# A minibinder against a plant leucine-rich repeat protein

The target was a disease resistance R13L4/SHOC-2-like LRR domain-containing protein from Solanoideae, possibly represented by a single domain.

Target sequence: MALIGIISRELGNLTFLVSLDLGSNKFHGNLPQEMANLHRLKVLDLSFNSFSGEVPSWFGFLHQLQALNLGNNSFTGSIPSSFYNMPKLETLNLKFNSIEGQIPKVIGSLINLRVLNLIGNKLVGFIPTSLSNASRLETLEISYN

Starting binder, 63 residues: MKMRLIAENDNGRLSEFEIYKEGDNLVLYLKTKDNKTKRYTFKSLDEALKTVKELLKELQKEQ

Backbone model:
Amino acid sequence: MALIGIISRELGNLTFLVSLDLGSNKFHGNLPQEMANLHRLKVLDLSFNSFSGEVPSWFGFLHQLQALNLGNNSFTGSIPSSFYNMPKLETLNLKFNSIEGQIPKVIGSLINLRVLNLIGNKLVGFIPTSLSNASRLETLEISYN
Amino acid sequence: MKMRLIAENDNGRLSEFEIYKEGDNLVLYLKTKDNKTKRYTFKSLDEALKTVKELLKELQKEQ
């Protein structure tokens, strides 16, 4: 049976977490800002839930993140420029949300990025030329925008 | 359908927690490196997460 409900702010008290996988549940609502306290987090998988609200800019406080998966939720807003604060990011998966705006130029500063999946959103504009700086990129999925 | 949390203490020791829904209850499993599996039952996610915090606090003392 799936876990259901809103994510508790108590999660932000677990500051030793390095990996958090909430994928394939029935969580909904906005992510609590207290998750910005998880400064050691390397892997965050929230995929296949019903999370909503704008993609939080406070993800930028998670300087150790290597993998961020928000796929298959109801996130809105644009990709925050604060993502440049996650220089260790190797995987960024935002597929199948309602994310809008342009791919921010700062995405090119993610030099460790191997996977960028933006399929199935409301993005507009061109792929920024700065993305060529992400020389480790192996997978770029941008269809259905 | 589960929630999986991995914590690392200052000595690099990993602790893995899994939270499952079983009926109307939540069940927390704790597995530490080379350690036993412990099982706890709760009525809410808040209670489970507070228990994870206390368990991590105790595991820190066992360095």

All structures and binding effects described here were predicted by computation, and none was measured.

The binder's first strand paired with the target through backbone hydrogen bonds, from Arg4, Ile6 and Glu8 to target Asp21, Ser19, Val18 and Phe16. Binder Met3 and Leu5 rested against target leucines. Alongside, the binder's helix covered target Phe27, Glu10, Leu11, Asn13, Leu14 and Phe16, while binder Asp10 formed a salt bridge with target Arg40. Each variant was made from, and compared with, the best design so far, called the incumbent.

## The helix face and outlying positions

L26F+L49R was predicted to destabilize the complex. Binder Phe26 made fuller contact with target Leu3, but Arg49 kept only target Glu10, where leucine had also reached Leu11. Binder Asp46 lost its hydrogen bond to target Ser8 and lay near the like-charged Glu10, against which binder Lys50 no longer packed. Disruption along the helix may have outweighed the added aromatic contact.

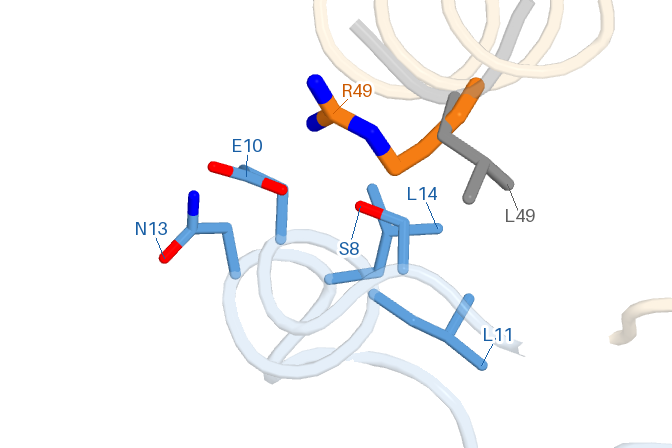
Binder L49R beside target Ser8, Glu10 and Leu11, with the old side chain gray, the new one orange and target residues blue. These views use one predicted model apiece and draw its polar contacts as dashes; the text goes by what most predictions agree on, which may be fewer bonds.

R13K left the modelled interaction essentially unchanged. Neither arginine nor lysine at this binder loop position made lasting contact with the target, and the charge was conserved. The replacement was not kept.

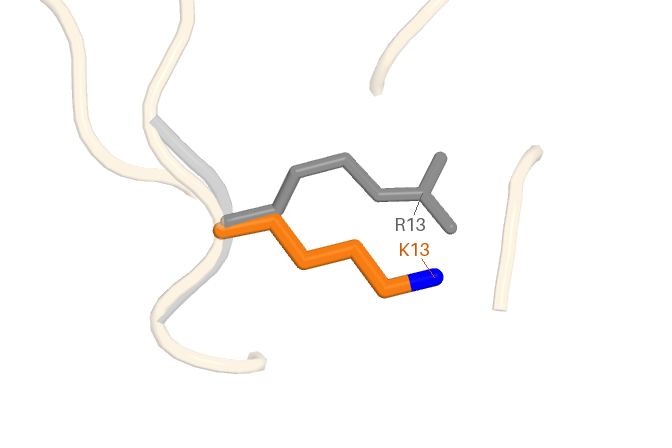
Binder R13K, with no target residue near enough to be drawn.

With I19R+V52R, the modelled interaction became far weaker. Binder Val52 had rested against target Leu14, and Ile19 had grazed target Leu3. The variant could not be placed reliably on the target, so its contacts were unknown. Long, charged side chains probably suited these nonpolar surroundings poorly.

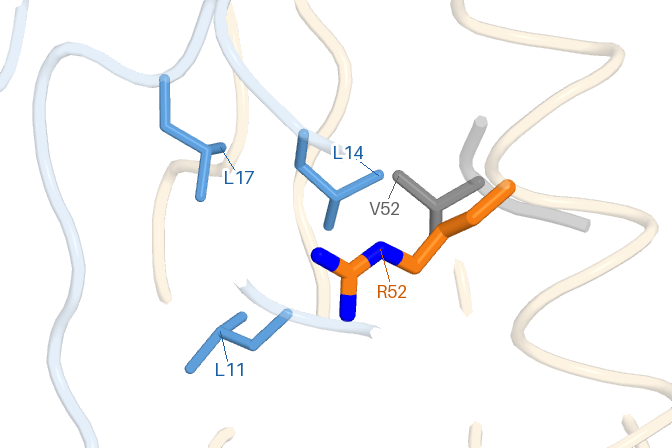
Binder V52R, overlaid on the incumbent's pose, near target Leu11, Leu14 and Leu17.

I19Y+K53Y was predicted to destabilize the complex greatly. Binder Tyr53 met target Asn13 and Leu14 as lysine had, while Tyr19 gave up the marginal contact with target Leu3. Packing on target Phe16 increased, but contacts with target Met1, Glu10 and Arg40 were lost. These scattered changes did not clearly explain so large an effect.

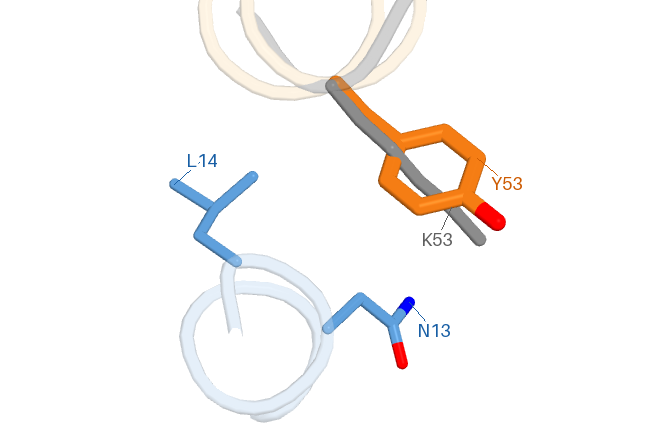
Binder K53Y beside target Asn13 and Leu14.

## The leucine patch

K2A+M3W made the modelled interaction much weaker. Binder Ala2 lacked the backbone hydrogen bond that Lys2 had made with target Asn25. Trp3 kept methionine's contact with target Leu22 but left Leu3 for Ile7, Leu11 and Phe27, and the binder's helix lost packing at Leu45 and Lys50. The bulky indole may have crowded the helix, although its effect was not separated from that of K2A.

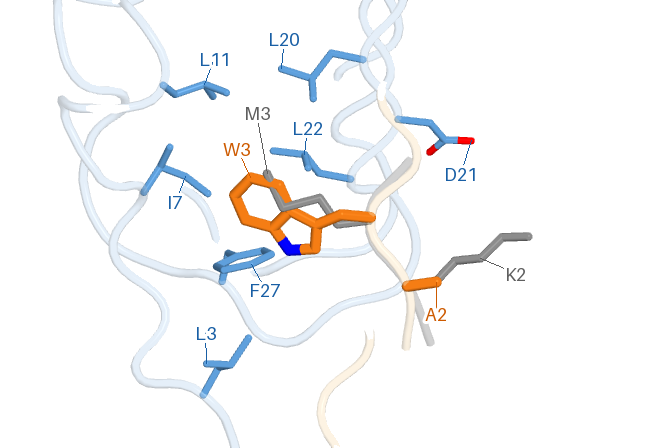
Binder K2A+M3W with target Leu3, Ile7, Leu11, Leu22 and Phe27.

A large destabilization was predicted for L5V+K53R. Binder Leu5 had spanned target Leu17 and Leu20, whereas valine reached only Leu17, and binder Met3 shifted from target Leu3 to Leu20. Arg53 preserved lysine's contacts, which suggested that the shortened side chain at position 5 was the likelier cause.

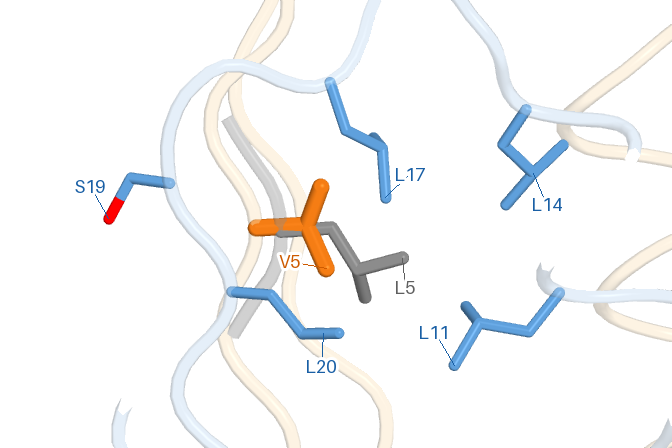
Binder L5V near target Leu14, Leu17 and Leu20.

L26W had no appreciable effect on predicted stability and was set aside. Tryptophan lay against target Leu3, which leucine had only brushed, but binder Leu45 lost contact with target Phe27. The gain and loss may have cancelled.

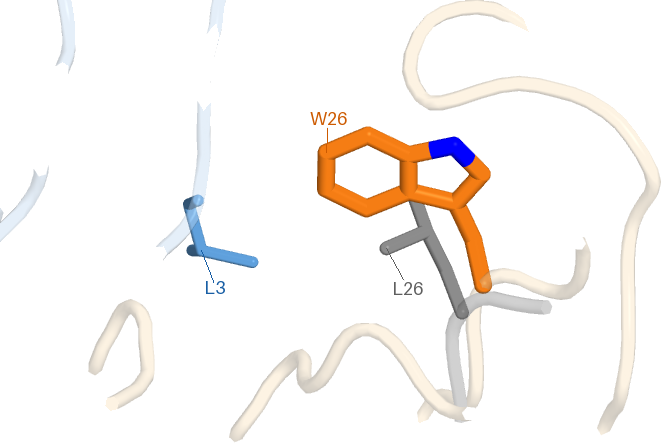
Binder L26W beside target Leu3.

M3I+K50R was predicted to stabilize the complex and became the incumbent. Binder Ile3 retained target Leu3 and Leu22 and added Phe27, while Arg50 supplemented lysine's packing on target Glu10 with a salt bridge. Binder Asn9 and Leu14 also settled against target Phe16, and Leu26 against target Leu3, though Glu8 lost its hydrogen bond to target Arg40. Closer nonpolar fit and charge pairing were both plausible contributors.

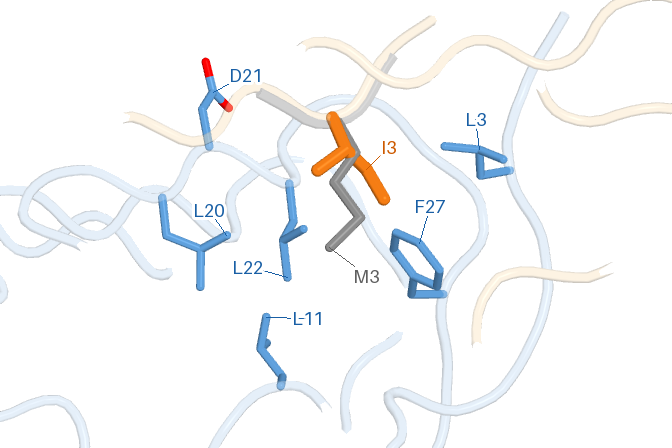
Binder M3I among target Leu3, Leu22 and Phe27.

## The paired strand and its ends

I6W weakened the modelled interaction sharply. The backbone hydrogen bonds to target Val18 and Ser19 survived, but tryptophan lost isoleucine's packing on Val18. The recently gained contacts of binder Asn9, Leu14 and Leu26 also disappeared, although the bond from Glu8 to target Arg40 returned. Beta-branched side chains favor strands, and isoleucine's compact shape probably also fitted Val18 better.

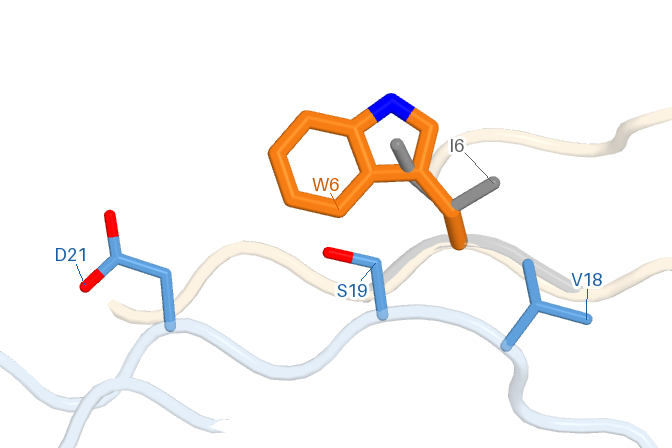
Binder I6W opposite target Val18, Ser19 and Asp21.

The modelled interaction grew stronger with M1G+L26I, and both replacements were carried forward. Binder Gly1 exchanged methionine's packing on target Met1 and Ala2 for a backbone hydrogen bond with that same Met1. Ile26 only skimmed target Leu3. Binder Glu8 regained target Arg40 as Asn9 and Leu14 left target Phe16. Glycine's flexibility may have helped the terminus pair, but neither replacement was tested alone.

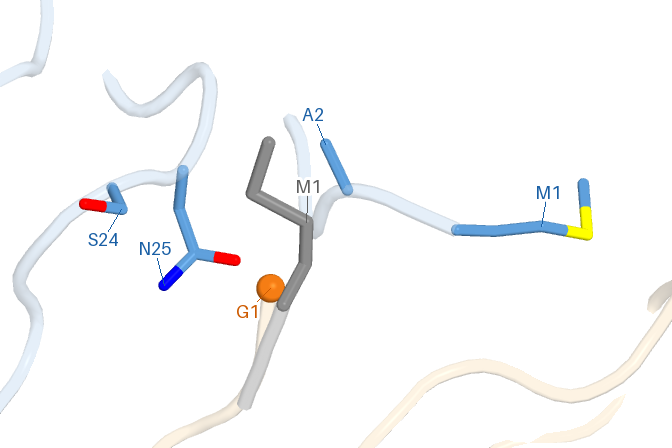
Binder M1G near target Met1, Ala2, Ser24 and Asn25.

T37K+Q60N was predicted to be roughly neutral, and the incumbent stood. Binder position 37 had no persistent partner on the target with either residue. The shorter Asn60 scarcely reached target Phe16, against which glutamine had packed, suggesting that this contact contributed little.

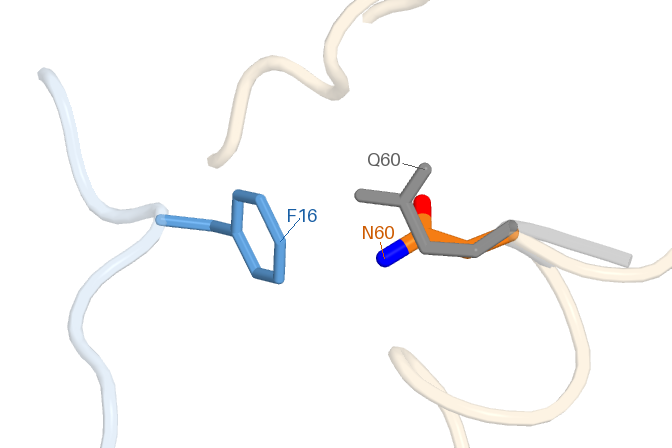
Binder Q60N beside target Phe16.

L5M strengthened the modelled interaction and entered the incumbent. Methionine contacted target Leu17 and Leu20, just as leucine had. Binder Asn9 and Leu14 returned to target Phe16, while Glu8 again released target Arg40. A flexible, unbranched side chain may have let the strand seat more comfortably while supplying the reach that valine lacked.

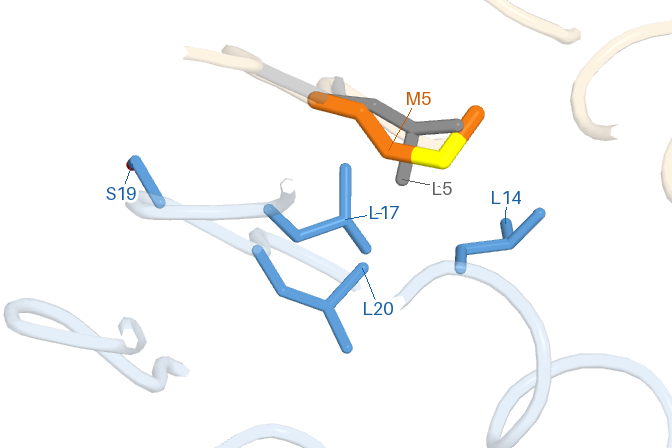
Binder L5M near target Leu14, Leu17 and Leu20.

## Where strand and helix share the site

R4E+L45Y was predicted to destabilize the complex. Binder Glu4 maintained arginine's backbone pairing with target Asp21 but brought a negative charge beside it. Tyr45 lay on target Ser8, whereas leucine had met Phe27, and binder Asp46 approached target Glu10. Contacts gained with target Leu11 and Arg40 accompanied reduced packing on Phe16. Charge repulsion and the lost Phe27 contact were both credible causes.

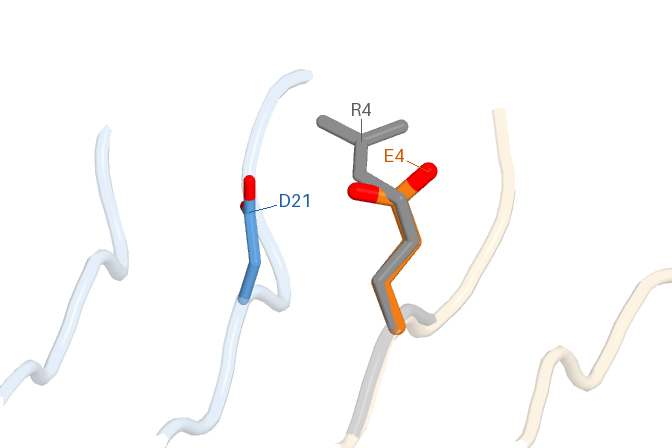
Binder R4E opposite target Asp21.

With I3L+L45A, the modelled interaction became weaker. The binder's new leucine touched target Leu20 and Leu22, giving up isoleucine's contacts with target Leu3 and Phe27. Ala45 made no lasting contact. Target Phe27 thus lost both of its binder partners, a likely cost to which either replacement could have contributed.

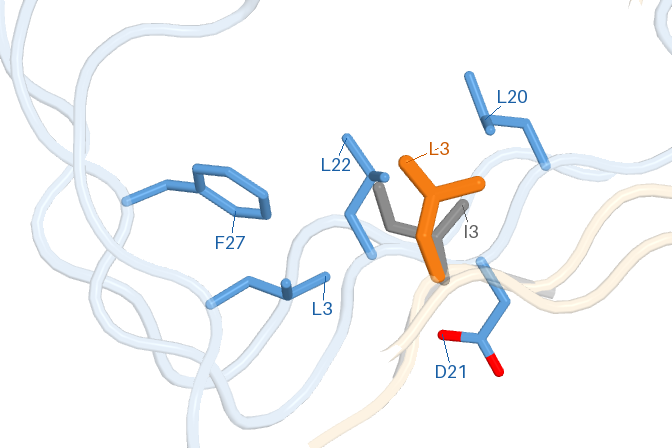
Binder I3L among target Leu3, Leu20, Leu22 and Phe27.

Predicted stability remained about the same with L49Y, which was not adopted. Binder Leu49 by now touched only target Glu10, and tyrosine instead reached Ser8 and Leu11. Binder Met5 gained target Leu14, but Asp46 pressed against the like-charged target Glu10, perhaps offsetting the extra packing.

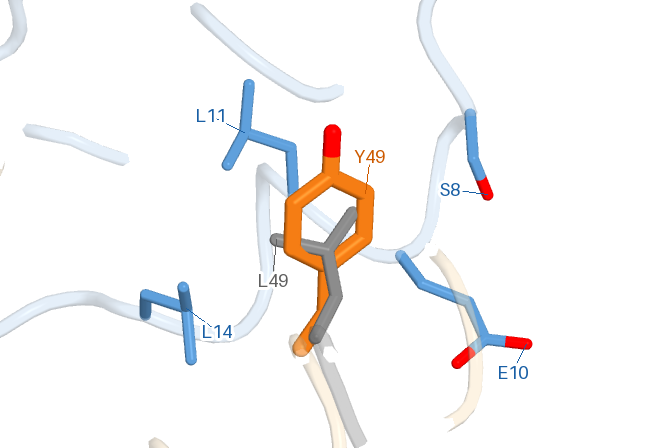
Binder L49Y near target Ser8, Glu10 and Leu11.

## Side chains along the backbone pairing

E8G+Q60W weakened the modelled interaction. Binder Gly8 kept the backbone hydrogen bond with target Phe16 but lost glutamate's packing on Val18. Trp60 met target Phe16 as glutamine had, while binder Asn9 and Leu14 withdrew from that ring. The helix also traded target Asn13 for contacts with Glu10 and Leu11. Glycine may have loosened the strand, or tryptophan may have displaced its neighbors.

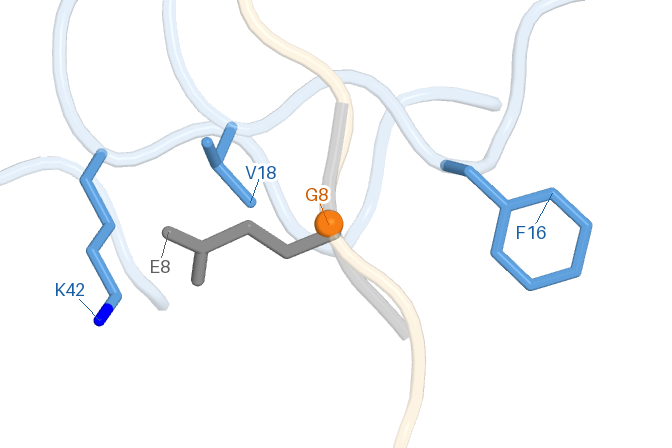
Binder E8G near target Phe16, Val18 and Lys42.

For R4K+I6W, the prediction was a less stable complex. Binder Lys4 preserved both the positive charge and the backbone pairing with target Asp21. Trp6 again kept its hydrogen bonds while losing the packing on target Val18. The earlier result with I6W alone made tryptophan the likelier cause, although the penalty here was smaller.

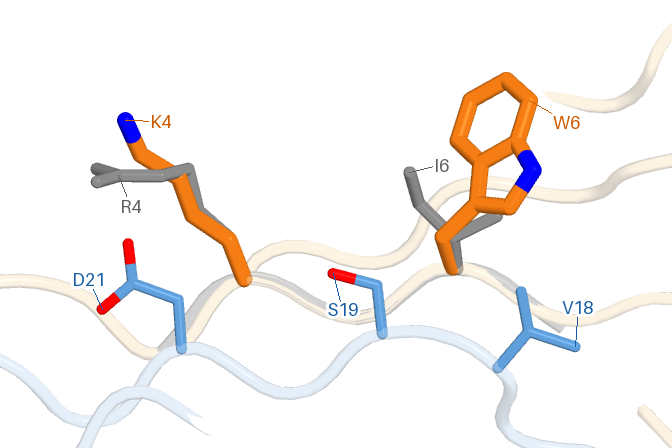
Binder R4K+I6W opposite target Val18, Ser19 and Asp21.

G1N+R4H made little difference to the modelled interaction and was not retained. In the incumbent, the backbone of binder Gly1 now paired with target Ser24. Asparagine kept that bond and added packing on target Met1 and Ala2, while His4 maintained the pairing with target Asp21. Both positions appeared to tolerate some variation around their backbone contacts.

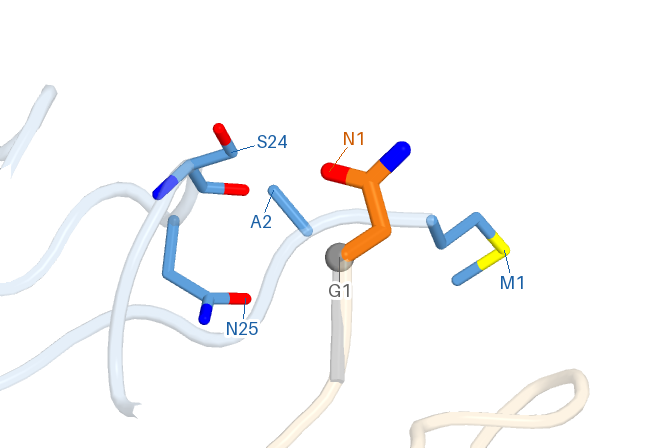
Binder G1N near target Met1, Ala2, Ser24 and Asn25.

## The interface as a whole

The best design was the incumbent established by L5M. It carried M1G+M3I+L5M+L26I+K50R, its interface was predicted with confidence, and its modelled interaction was far stronger than that of the starting binder.

Final binder: GKIRMIAENDNGRLSEFEIYKEGDNIVLYLKTKDNKTKRYTFKSLDEALRTVKELLKELQKEQ

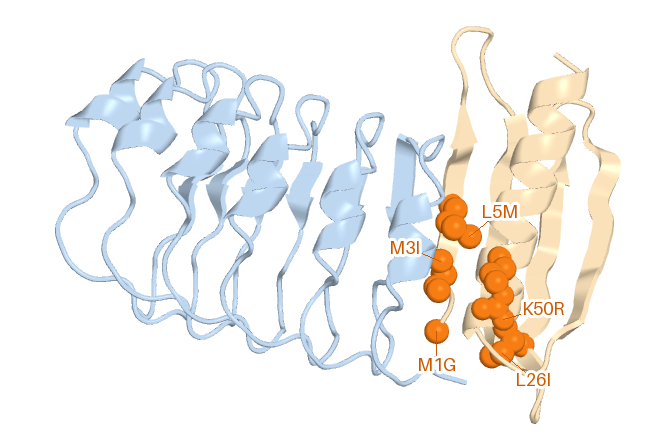
The final complex, with the target pale blue, the binder pale orange and side chains that differ from the start shown as orange spheres.

The predictions favored a binder strand whose backbone paired with the target between Phe16 and Asp21, supported by closely fitted nonpolar side chains. These were isoleucine at binder position 3 against target Leu3, Leu22 and Phe27, methionine at 5 across target Leu17 and Leu20, and isoleucine at 6 over target Val18. Single replacements supported the choices at 5 and 6, whereas that at 3 rested on paired changes. At the strand's ends, the favored design had glycine at 1, glutamate at 8 and Asp10, never varied, paired with target Arg40.

On the binder's helix, the predictions favored leucine at 45 against target Phe27, leucine or tyrosine at 49, arginine at 50 opposite target Glu10, and valine at 52 against target Leu14. Binder positions 13 and 37 appeared to matter little, and extra bulk at 26 brought no predicted benefit.

The clearest thing to avoid was tryptophan at binder position 6. Paired replacements also argued, less directly, against tryptophan or leucine at 3, shortened side chains at 5, 8 or 45, tyrosine at 19, 45 or 53, arginine at 19, 49 or 52, and an acidic residue at 4 beside target Asp21. Several variants kept the strand's backbone pairing and were still predicted to bind more weakly, so the side chains around that pairing also had to suit the target in shape and charge.